Student: The target is an N-acetyltransferase domain-containing protein from the Patescibacteria group, possibly just one domain of it: MDISVRQMKDSDYEAVHHIDILTQKQYLGDEFDHLSEEKQEKHLVSRISEFLINVNTGFCFVAEDEGKIIGFLLAHETLPFHGKLYIRYVGLDPKYQGKGLGVLMCNELVKKAYENNIEQITALINLDNPQSLKLCEKVGFIIKDRKEAVLEL

The starting design is a 70-residue minibinder: ELTSKDYQKAIRIAYGKIEKPLSEEEKKEFKKILKNLKNSDDVDDRIIYKNVKEFVEKNPKKAALLKLFE

Computed backbone of the complex, before any changes:
């Protein structure tokens, strides 16, 4: 396995979208897998808008296995404040999970962050996502609690 | 064993700007963290070790850190 990480570019969208769809399916689990194709499509979310907003920020990356894109990281600065990054998404092809590739991509973001005088990187992690919490610890994040307020309409 | 602060220290020393030489205490601390990363049961830690080492090897401004990897 020959993995490299590089900056994302506009032509990567189809591969990134494919991985995003795979990760959404994985998150939705067995109940999703037993739905008809028509119902499955209703549960999946297109992230084309977030890709377009983020791809040219300089803080987005793809992981490649011999030229095949198998993972991605989307991040951007949190305007109006300079020096703060927010990780929007991290996705890995399920076949490549558990191999340290999340850490590899996050380390590239950290290197880029230092090059650009970034002082802080943040992310929001669901409580039921221990893999993401472990990844954050391995990258050096300090985990903080925050209340989420939700108004259903 | 390794804490989020240990990872943060290793990342800052390896990838961050070096304004001054590391103190002897900082060298000992970094060296200990590197040993724990290299010998870890966790694949994530071994990937961190490899990535940090490769970066230092390729960055001339970091050359003084190489002896701490042994």
């Amino acid at each position: 396995m020959d993995i490299s990480v590089r900056q994302m570019k506009d032509s990567d969208y189809e591969a990134v979208h494919h991985i995003d769809i795979l990760t959404q399916k994985q998150y939705l689990g067995d109940e999703f897998d037993h739905l008809s194709e028509e119902k499955q499509e209703k549960h999946l979310v297109s992230r084309i808008s977030e890709f377009l907003i983020n791809v040219n920020t300089g803080f987005c990356f793809v992981a490649e296995d011999e030229g095949k894109i198998i993972g991605f990281l989307l991040a951007h600065e949190t305007l109006p404040f300079h020096g703060k990054l927010y990780i929007r998404y991290v996705g890995l092809d399920p076949k490549y999970q558990g191999k340290g590739l999340g850490v590899l991509m996050c380390n590239e973001l950290v290197k880029k962050a230092y090059e650009n005088n970034i002082e802080q990187i943040t992310a929001l992690i669901n409580l039921d996502n221990p893999q993401s919490l472990k990844l954050c610890e391995k990258v050096g994040f300090i985990i903080k609690d925050r209340k989420e307020a939700v108004l259903e309409l | 064993e390794l804490t989020s602060k240990d990872y943060q220290k290793a990342i800052r020393i390896a990838y961050g700007k070096i304004e001054k030489p590391l103190s002897e205490e900082e060298k000992k601390e970094f060296k200990k963290i590197l040993k724990n990363l290299k010998n870890s049961d966790d694949v994530d830690d071994r990937i961190i070790y490899k990535n940090v080492k490769e970066f230092v090897e390729k960055n001339p401004k970091k050359a003084a850190l190489l002896k701490l990897f042994e």

Where do they meet?

Tutor: Every structure and outcome here is a prediction, with no binding measurements behind it. The binder's first and third helices lie against two helical stretches of the target, Val103 to Tyr114 and Lys134 to Val139, and the adjoining loops. The site mixes nonpolar side chains, such as Leu104 and Val110, with lysines at 99, 111, 134 and 138. Each trial alters the best design so far, which we call the parent.

Student: Does the binder's Asn51Thr variant lose or gain affinity relative to the parent?

Tutor: It loses predicted affinity. Asn51, in the third helix, only grazes the target's Leu104, Asn107 and Lys111, yet with threonine the model cannot place the binder reliably. Such light contacts do little to explain the loss.

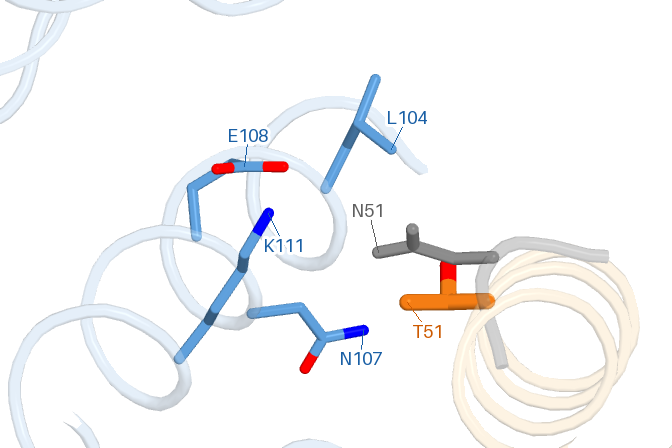
Asn51Thr near the target's Leu104, Asn107 and Lys111, with the old side chain gray, the new one orange and target residues blue. Each close-up shows one of several predicted models, with close polar atoms joined by dashes; the text goes by what most predictions agree on, which may be fewer bonds.

Student: Does Tyr7Phe with Asp44Glu compromise binding?

Tutor: Yes, the pair compromises predicted binding. Tyr7, in the first helix, rests on the target's Glu137 and Lys138 and hydrogen-bonds to that lysine. Asp44, in the third, lies against Val103 and Lys138. Removing the hydroxyl and lengthening the acid leaves the pose uncertain, and either could be responsible.

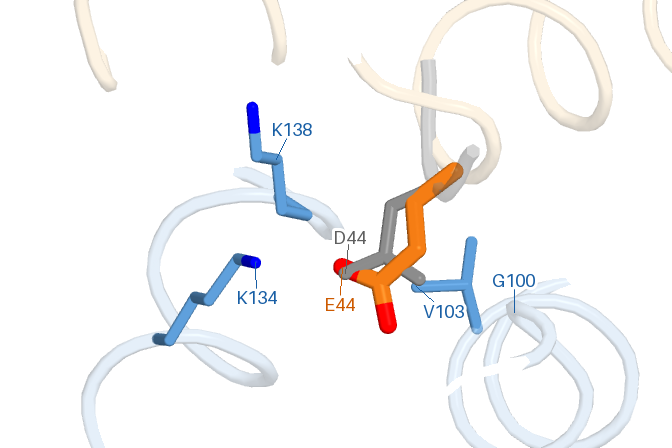
Asp44Glu near the target's Val103, Lys134 and Lys138.

Student: Judge Tyr7Ile on its own: does binding drop?

Tutor: Yes, it drops in the prediction, and no dependable pose emerges. Isoleucine is hydrophobic but has neither a flat ring nor a hydroxyl, so it probably cannot reproduce tyrosine's hold on the target's Lys138.

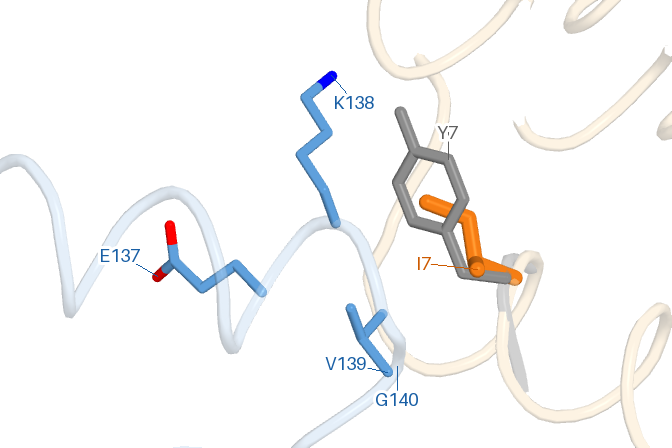
Tyr7Ile beside the target's Glu137 and Lys138.

Student: Is the variant with Tyr7Arg and Gln8Trp a stronger binder?

Tutor: No, it is predicted to be weaker, with its placement unresolved. Arginine brings positive charge near the target's Lys138, while tryptophan adds bulk where the binder's Gln8 lies against the target's Gly140. Both are plausible problems, and this trial cannot separate them.

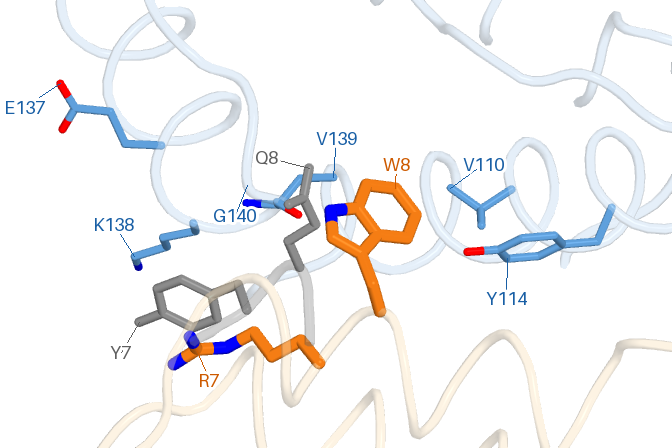
Tyr7Arg and Gln8Trp near the target's Glu137, Lys138 and Gly140.

Student: Tell me if Tyr7Glu compromises binding.

Tutor: Yes, modelled binding is compromised, with no reliable arrangement of the chains. Glutamate could in principle pair with the target's Lys138, but Glu137 is also close, and opposite charge apparently cannot replace the ring's packing.

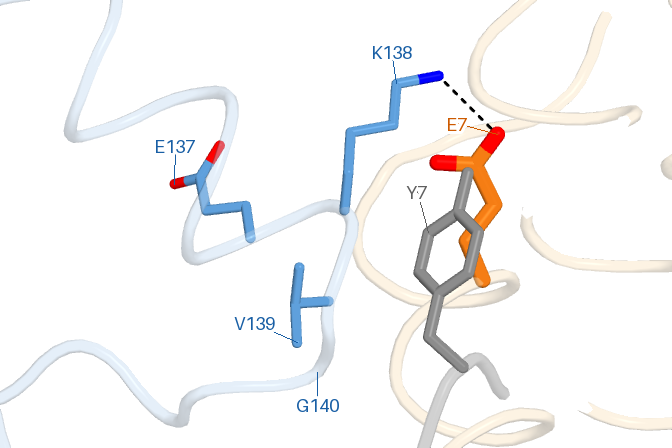
Tyr7Glu beside the target's Glu137 and Lys138.

Student: Does Tyr15Asp lose or gain affinity?

Tutor: It loses affinity, by the prediction. Tyr15, farther along the first helix, lies against the target's Lys111 and Tyr114. A short, charged aspartate offers little surface to cover them, which may be why the pose becomes doubtful.

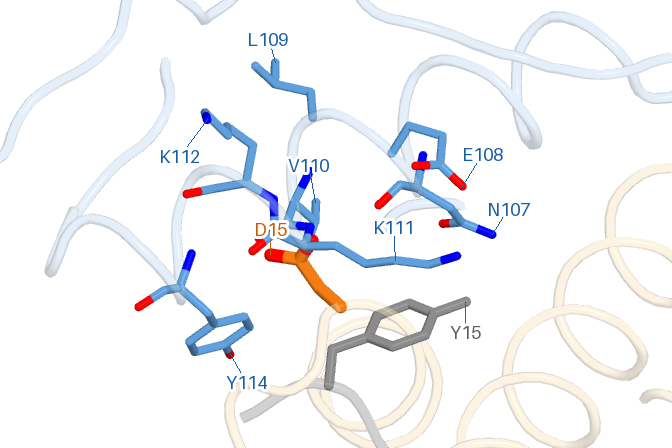
Tyr15Asp, laid onto the parent's pose, near the target's Lys111 and Tyr114.

Student: Does Ile47Val compromise binding relative to the parent?

Tutor: No, it is a large predicted improvement, and this becomes the parent. Ile47, in the third helix, sits on the target's Gly100 and Leu104. Valine, one carbon smaller, keeps both and also meets Val103. Elsewhere, the binder's Tyr15 gains a hydrogen bond to Asn107, while its Ile11 loses touch with Val139. The smaller side chain may let the helix settle more snugly.

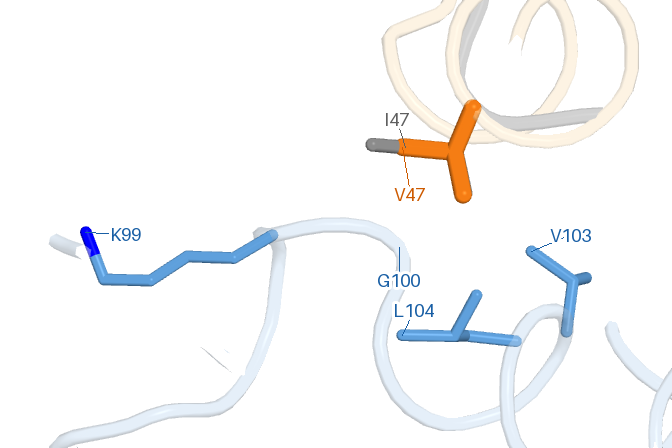
Ile47Val against the target's Gly100, Val103 and Leu104.

Student: Judge Asn51Thr on this new parent: does binding drop?

Tutor: Yes, predicted binding drops sharply, leaving no trustworthy pose. Here Asn51 rests on the target's Leu104 and hydrogen-bonds to Lys111. Threonine fares worse in both parents, suggesting that its shorter, branched side chain suits this spot less well than an amide.

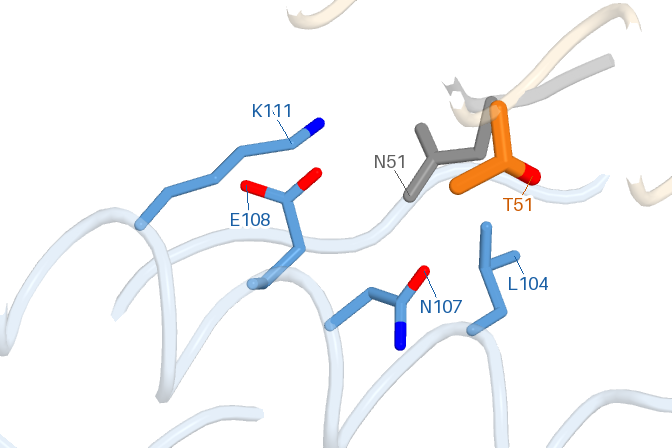
Asn51Thr, laid onto the parent's pose, near the target's Leu104 and Lys111.

Student: Is the variant with Ile11Phe and Asp42Val a stronger binder?

Tutor: No, it is expected to be far weaker, and its position is uncertain. Ile11, in the first helix, contacts the target's Val110, where a ring might crowd. Asp42, in a loop, forms salt bridges with Lys134 and Lys138, which valine cannot make. The blame could fall on either substitution.

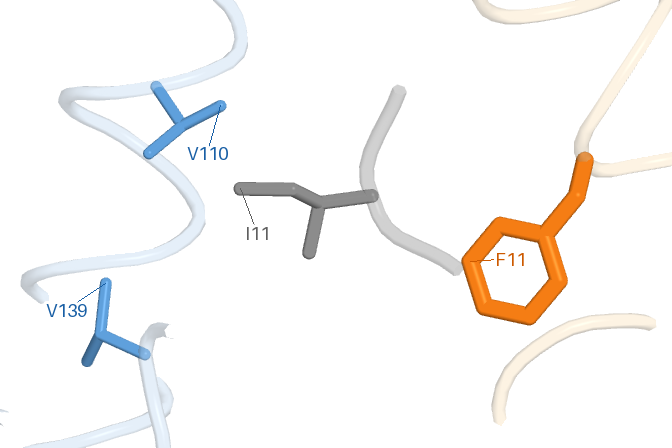
Ile11Phe, laid onto the parent's pose, near the target's Val110 and Val139.

Student: Tell me if Gln8Ala with Ile48Thr compromises binding.

Tutor: It doesn't; it strengthens predicted binding, and both substitutions enter the parent. Ala8 nestles against the target's Gly140, which Gln8 only brushes in the outgoing parent. In the third helix, Ile48 leans on Val103 and Lys138, whereas Thr48 just skims those two and Asn107. The binder's Ser4 gains contact with Glu137 but loses its hydrogen bond to the Phe141 backbone, and Val47 and Asn51 each shed some packing. These mixed changes don't clearly explain the gain, and neither substitution can be credited alone.

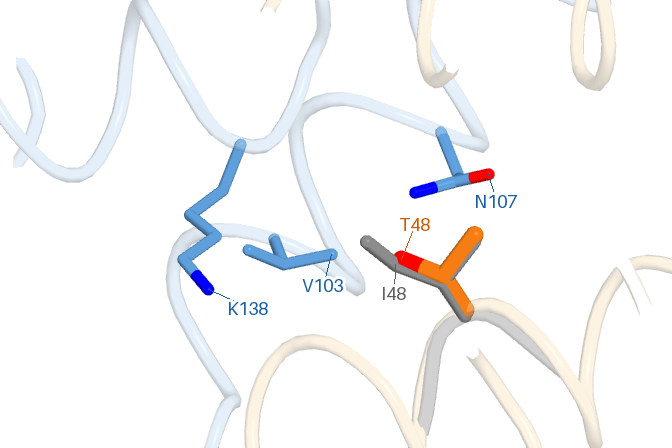
Ile48Thr near the target's Val103, Asn107 and Lys138.

Student: Does Val43Glu lose or gain affinity?

Tutor: It loses computed affinity. At the start of the third helix, both valine and glutamate lie against the target's Lys99, but no salt bridge appears. The contacts leave the loss unexplained, though they show that an acid beside a lysine need not pair with it.

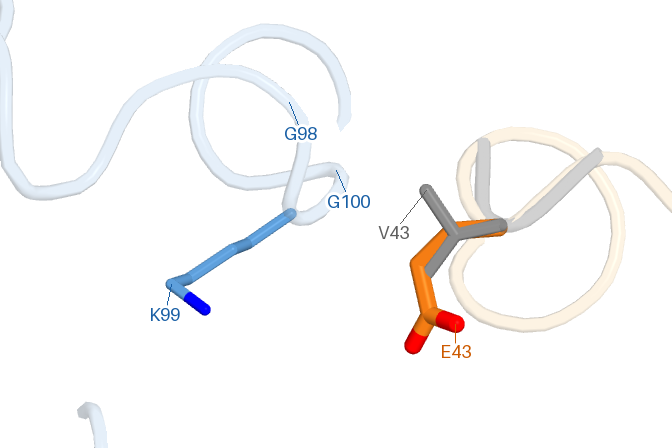
Val43Glu beside the target's Lys99.

Student: Does Lys17His compromise binding?

Tutor: No, it roughly matches the parent in the prediction, and is not kept. In the loop after the first helix, Lys17 hydrogen-bonds to the target's Asn117. Histidine instead rests on Tyr114 and hydrogen-bonds to its backbone, apparently an even trade.

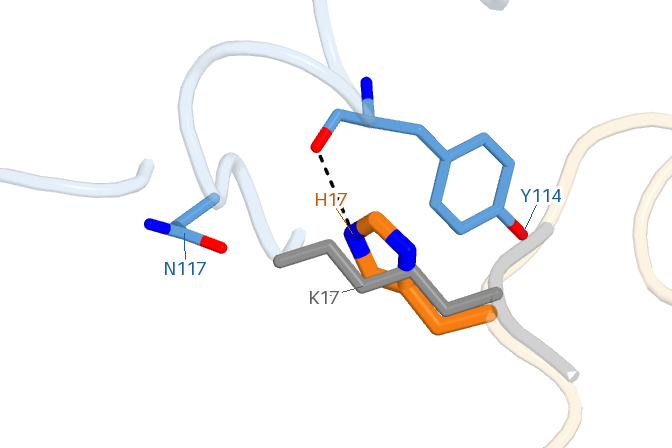
Lys17His near the target's Tyr114 and Asn117.

Student: Judge Gly16Leu: does binding drop?

Tutor: Yes, it drops steeply in the model, with no settled pose. Gly16, in the same loop, makes only glancing contact with the target's Tyr114. Leucine might crowd that ring, or the turn may need backbone angles that glycine adopts most easily.

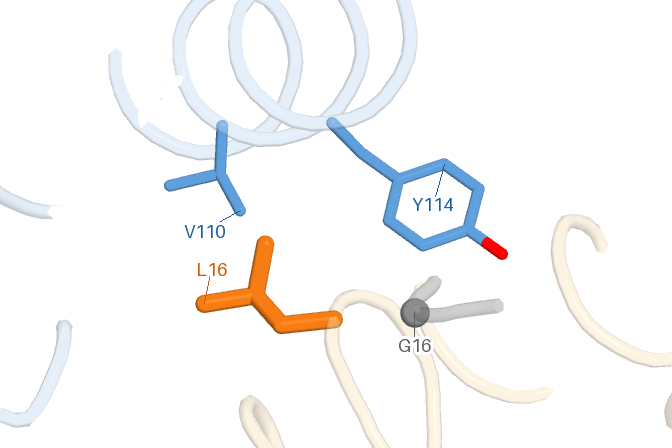
Gly16Leu near the target's Val110 and Tyr114.

Student: Is Tyr7Gln a stronger binder?

Tutor: No, it is predicted to be much weaker, and cannot be placed with confidence. Glutamine can hydrogen-bond but has no ring to lay over the target's Glu137 and Lys138. Taken together, the variants at this position suggest that tyrosine's combination of shape and hydroxyl matters, although phenylalanine is only seen alongside another substitution.

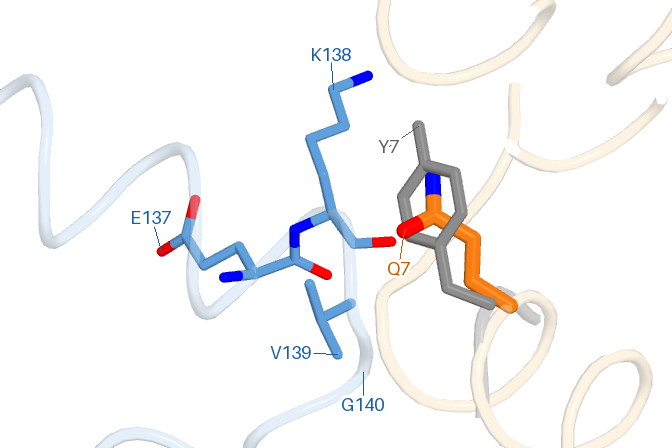
Tyr7Gln beside the target's Glu137 and Lys138.

Student: Tell me if Tyr15Glu with Asp42Trp compromises binding.

Tutor: Yes, predicted binding is badly compromised, and the pose is unreliable. Tyr15 now spans the target's Asn107, Val110, Lys111 and Tyr114, hydrogen-bonding to Asn107, while Asp42 pairs with Lys134 and Lys138. The variant gives up both the ring and those salt bridges, so their shares are unknown.

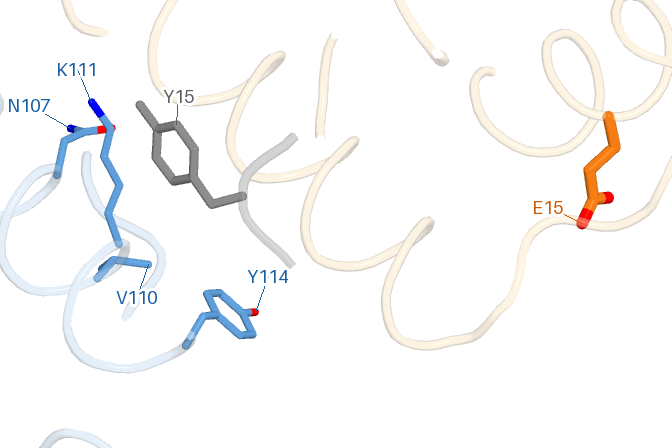
Tyr15Glu, laid onto the parent's pose, near the target's Asn107, Val110, Lys111 and Tyr114.

Student: Does Ile11Arg lose or gain affinity?

Tutor: Neither, as predicted, so the parent stays. Ile11 here touches the target's Val110 and Val139. Arginine keeps both and adds hydrogen bonds to Asn107 and the backbones of Lys138 and Val139. The binder's Ser4 regains its bond to Phe141 and its Arg12 meets Tyr114, but Asn51 loses its bond to Lys111. The cost of burying a charged group may offset the additions.

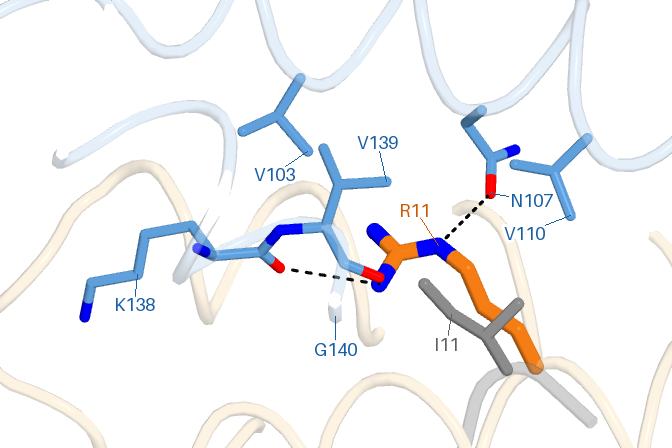
Ile11Arg among the target's Asn107, Val110, Lys138 and Val139.

Student: Does Ile11Lys compromise binding?

Tutor: No, it is a predicted improvement and becomes the parent. Lysine keeps isoleucine's contact with the target's Val110, swaps packing on Val139 for a hydrogen bond to its backbone, and also bonds to Asn107. The binder's Ser4 now hydrogen-bonds to the Glu137 and Phe141 backbones, and Arg12 meets Tyr114, while Ala8 leaves Gly140 and Tyr15 loses its bond to Asn107.

Arginine makes similar contacts without a gain, so hydrogen bonds alone cannot be the explanation. Lysine's smaller tip may fit this space better.

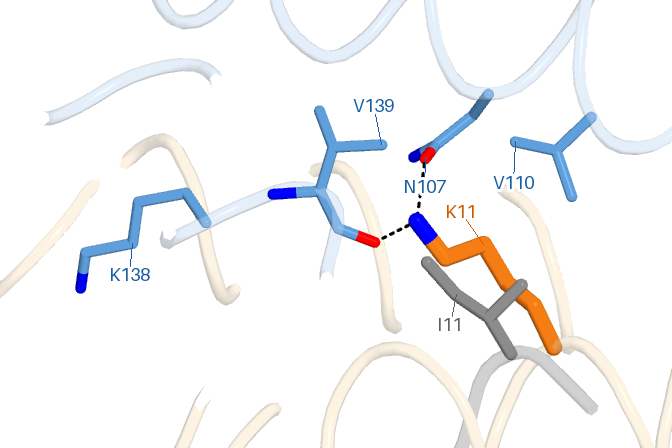
Ile11Lys among the target's Asn107, Val110 and Val139.

Student: Judge Lys5Glu: does binding drop?

Tutor: No, predicted binding holds steady, and the parent is retained. Near the start of the first helix, either side chain scarcely reaches the target's Ile142, so reversing the charge probably has little to act on.

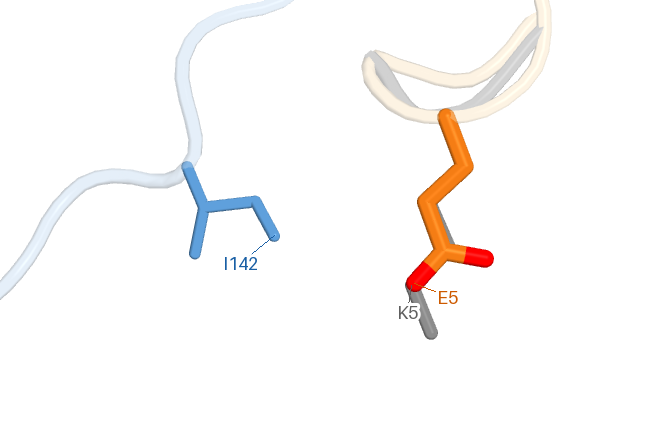
Lys5Glu near the target's Ile142.

Student: Which design is best overall?

Tutor: The one carrying Gln8Ala, Ile11Lys, Ile47Val and Ile48Thr. Its interface is modelled with confidence, and its predicted binding is far better than that of the start.

Its sequence is: ELTSKDYAKAKRIAYGKIEKPLSEEEKKEFKKILKNLKNSDDVDDRVTYKNVKEFVEKNPKKAALLKLFE

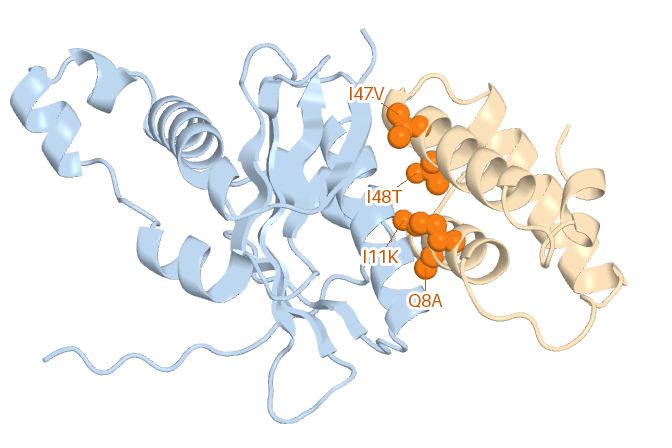
The whole final complex, with the target pale blue, the binder pale orange and side chains that differ from the start as orange spheres.

Student: So what does this target want from a binder?

Tutor: The predictions favor a tyrosine at each end of the first helix's contact face: Tyr7 over the target's Glu137 and Lys138, and Tyr15 over Val110, Lys111 and Tyr114. Between them they favor lysine at 11, whose nonpolar stem lies on Val110 while its tip reaches Asn107 and the Val139 backbone. Ser4 adds hydrogen bonds to the target's backbone.

In the third helix, they favor compact valines at 43, beside the target's Lys99, and at 47, over Gly100 and Leu104. Thr48 and Asn51 both hydrogen-bond to Asn107 in the final model, though the benefit of Thr48 cannot be separated from that of Ala8. The binder's Asp42, Asp44 and Asp45 form salt bridges with the patch made by Lys134 and Lys138, but none is tested alone.

The predictions argue against replacing either tyrosine, putting leucine in place of Gly16, or using threonine at 51. They also warn against adding an acid merely because a target lysine is near, as at 7, 15 and 43. Positions 5 and 17 tolerate the substitutions tried, with no predicted gain.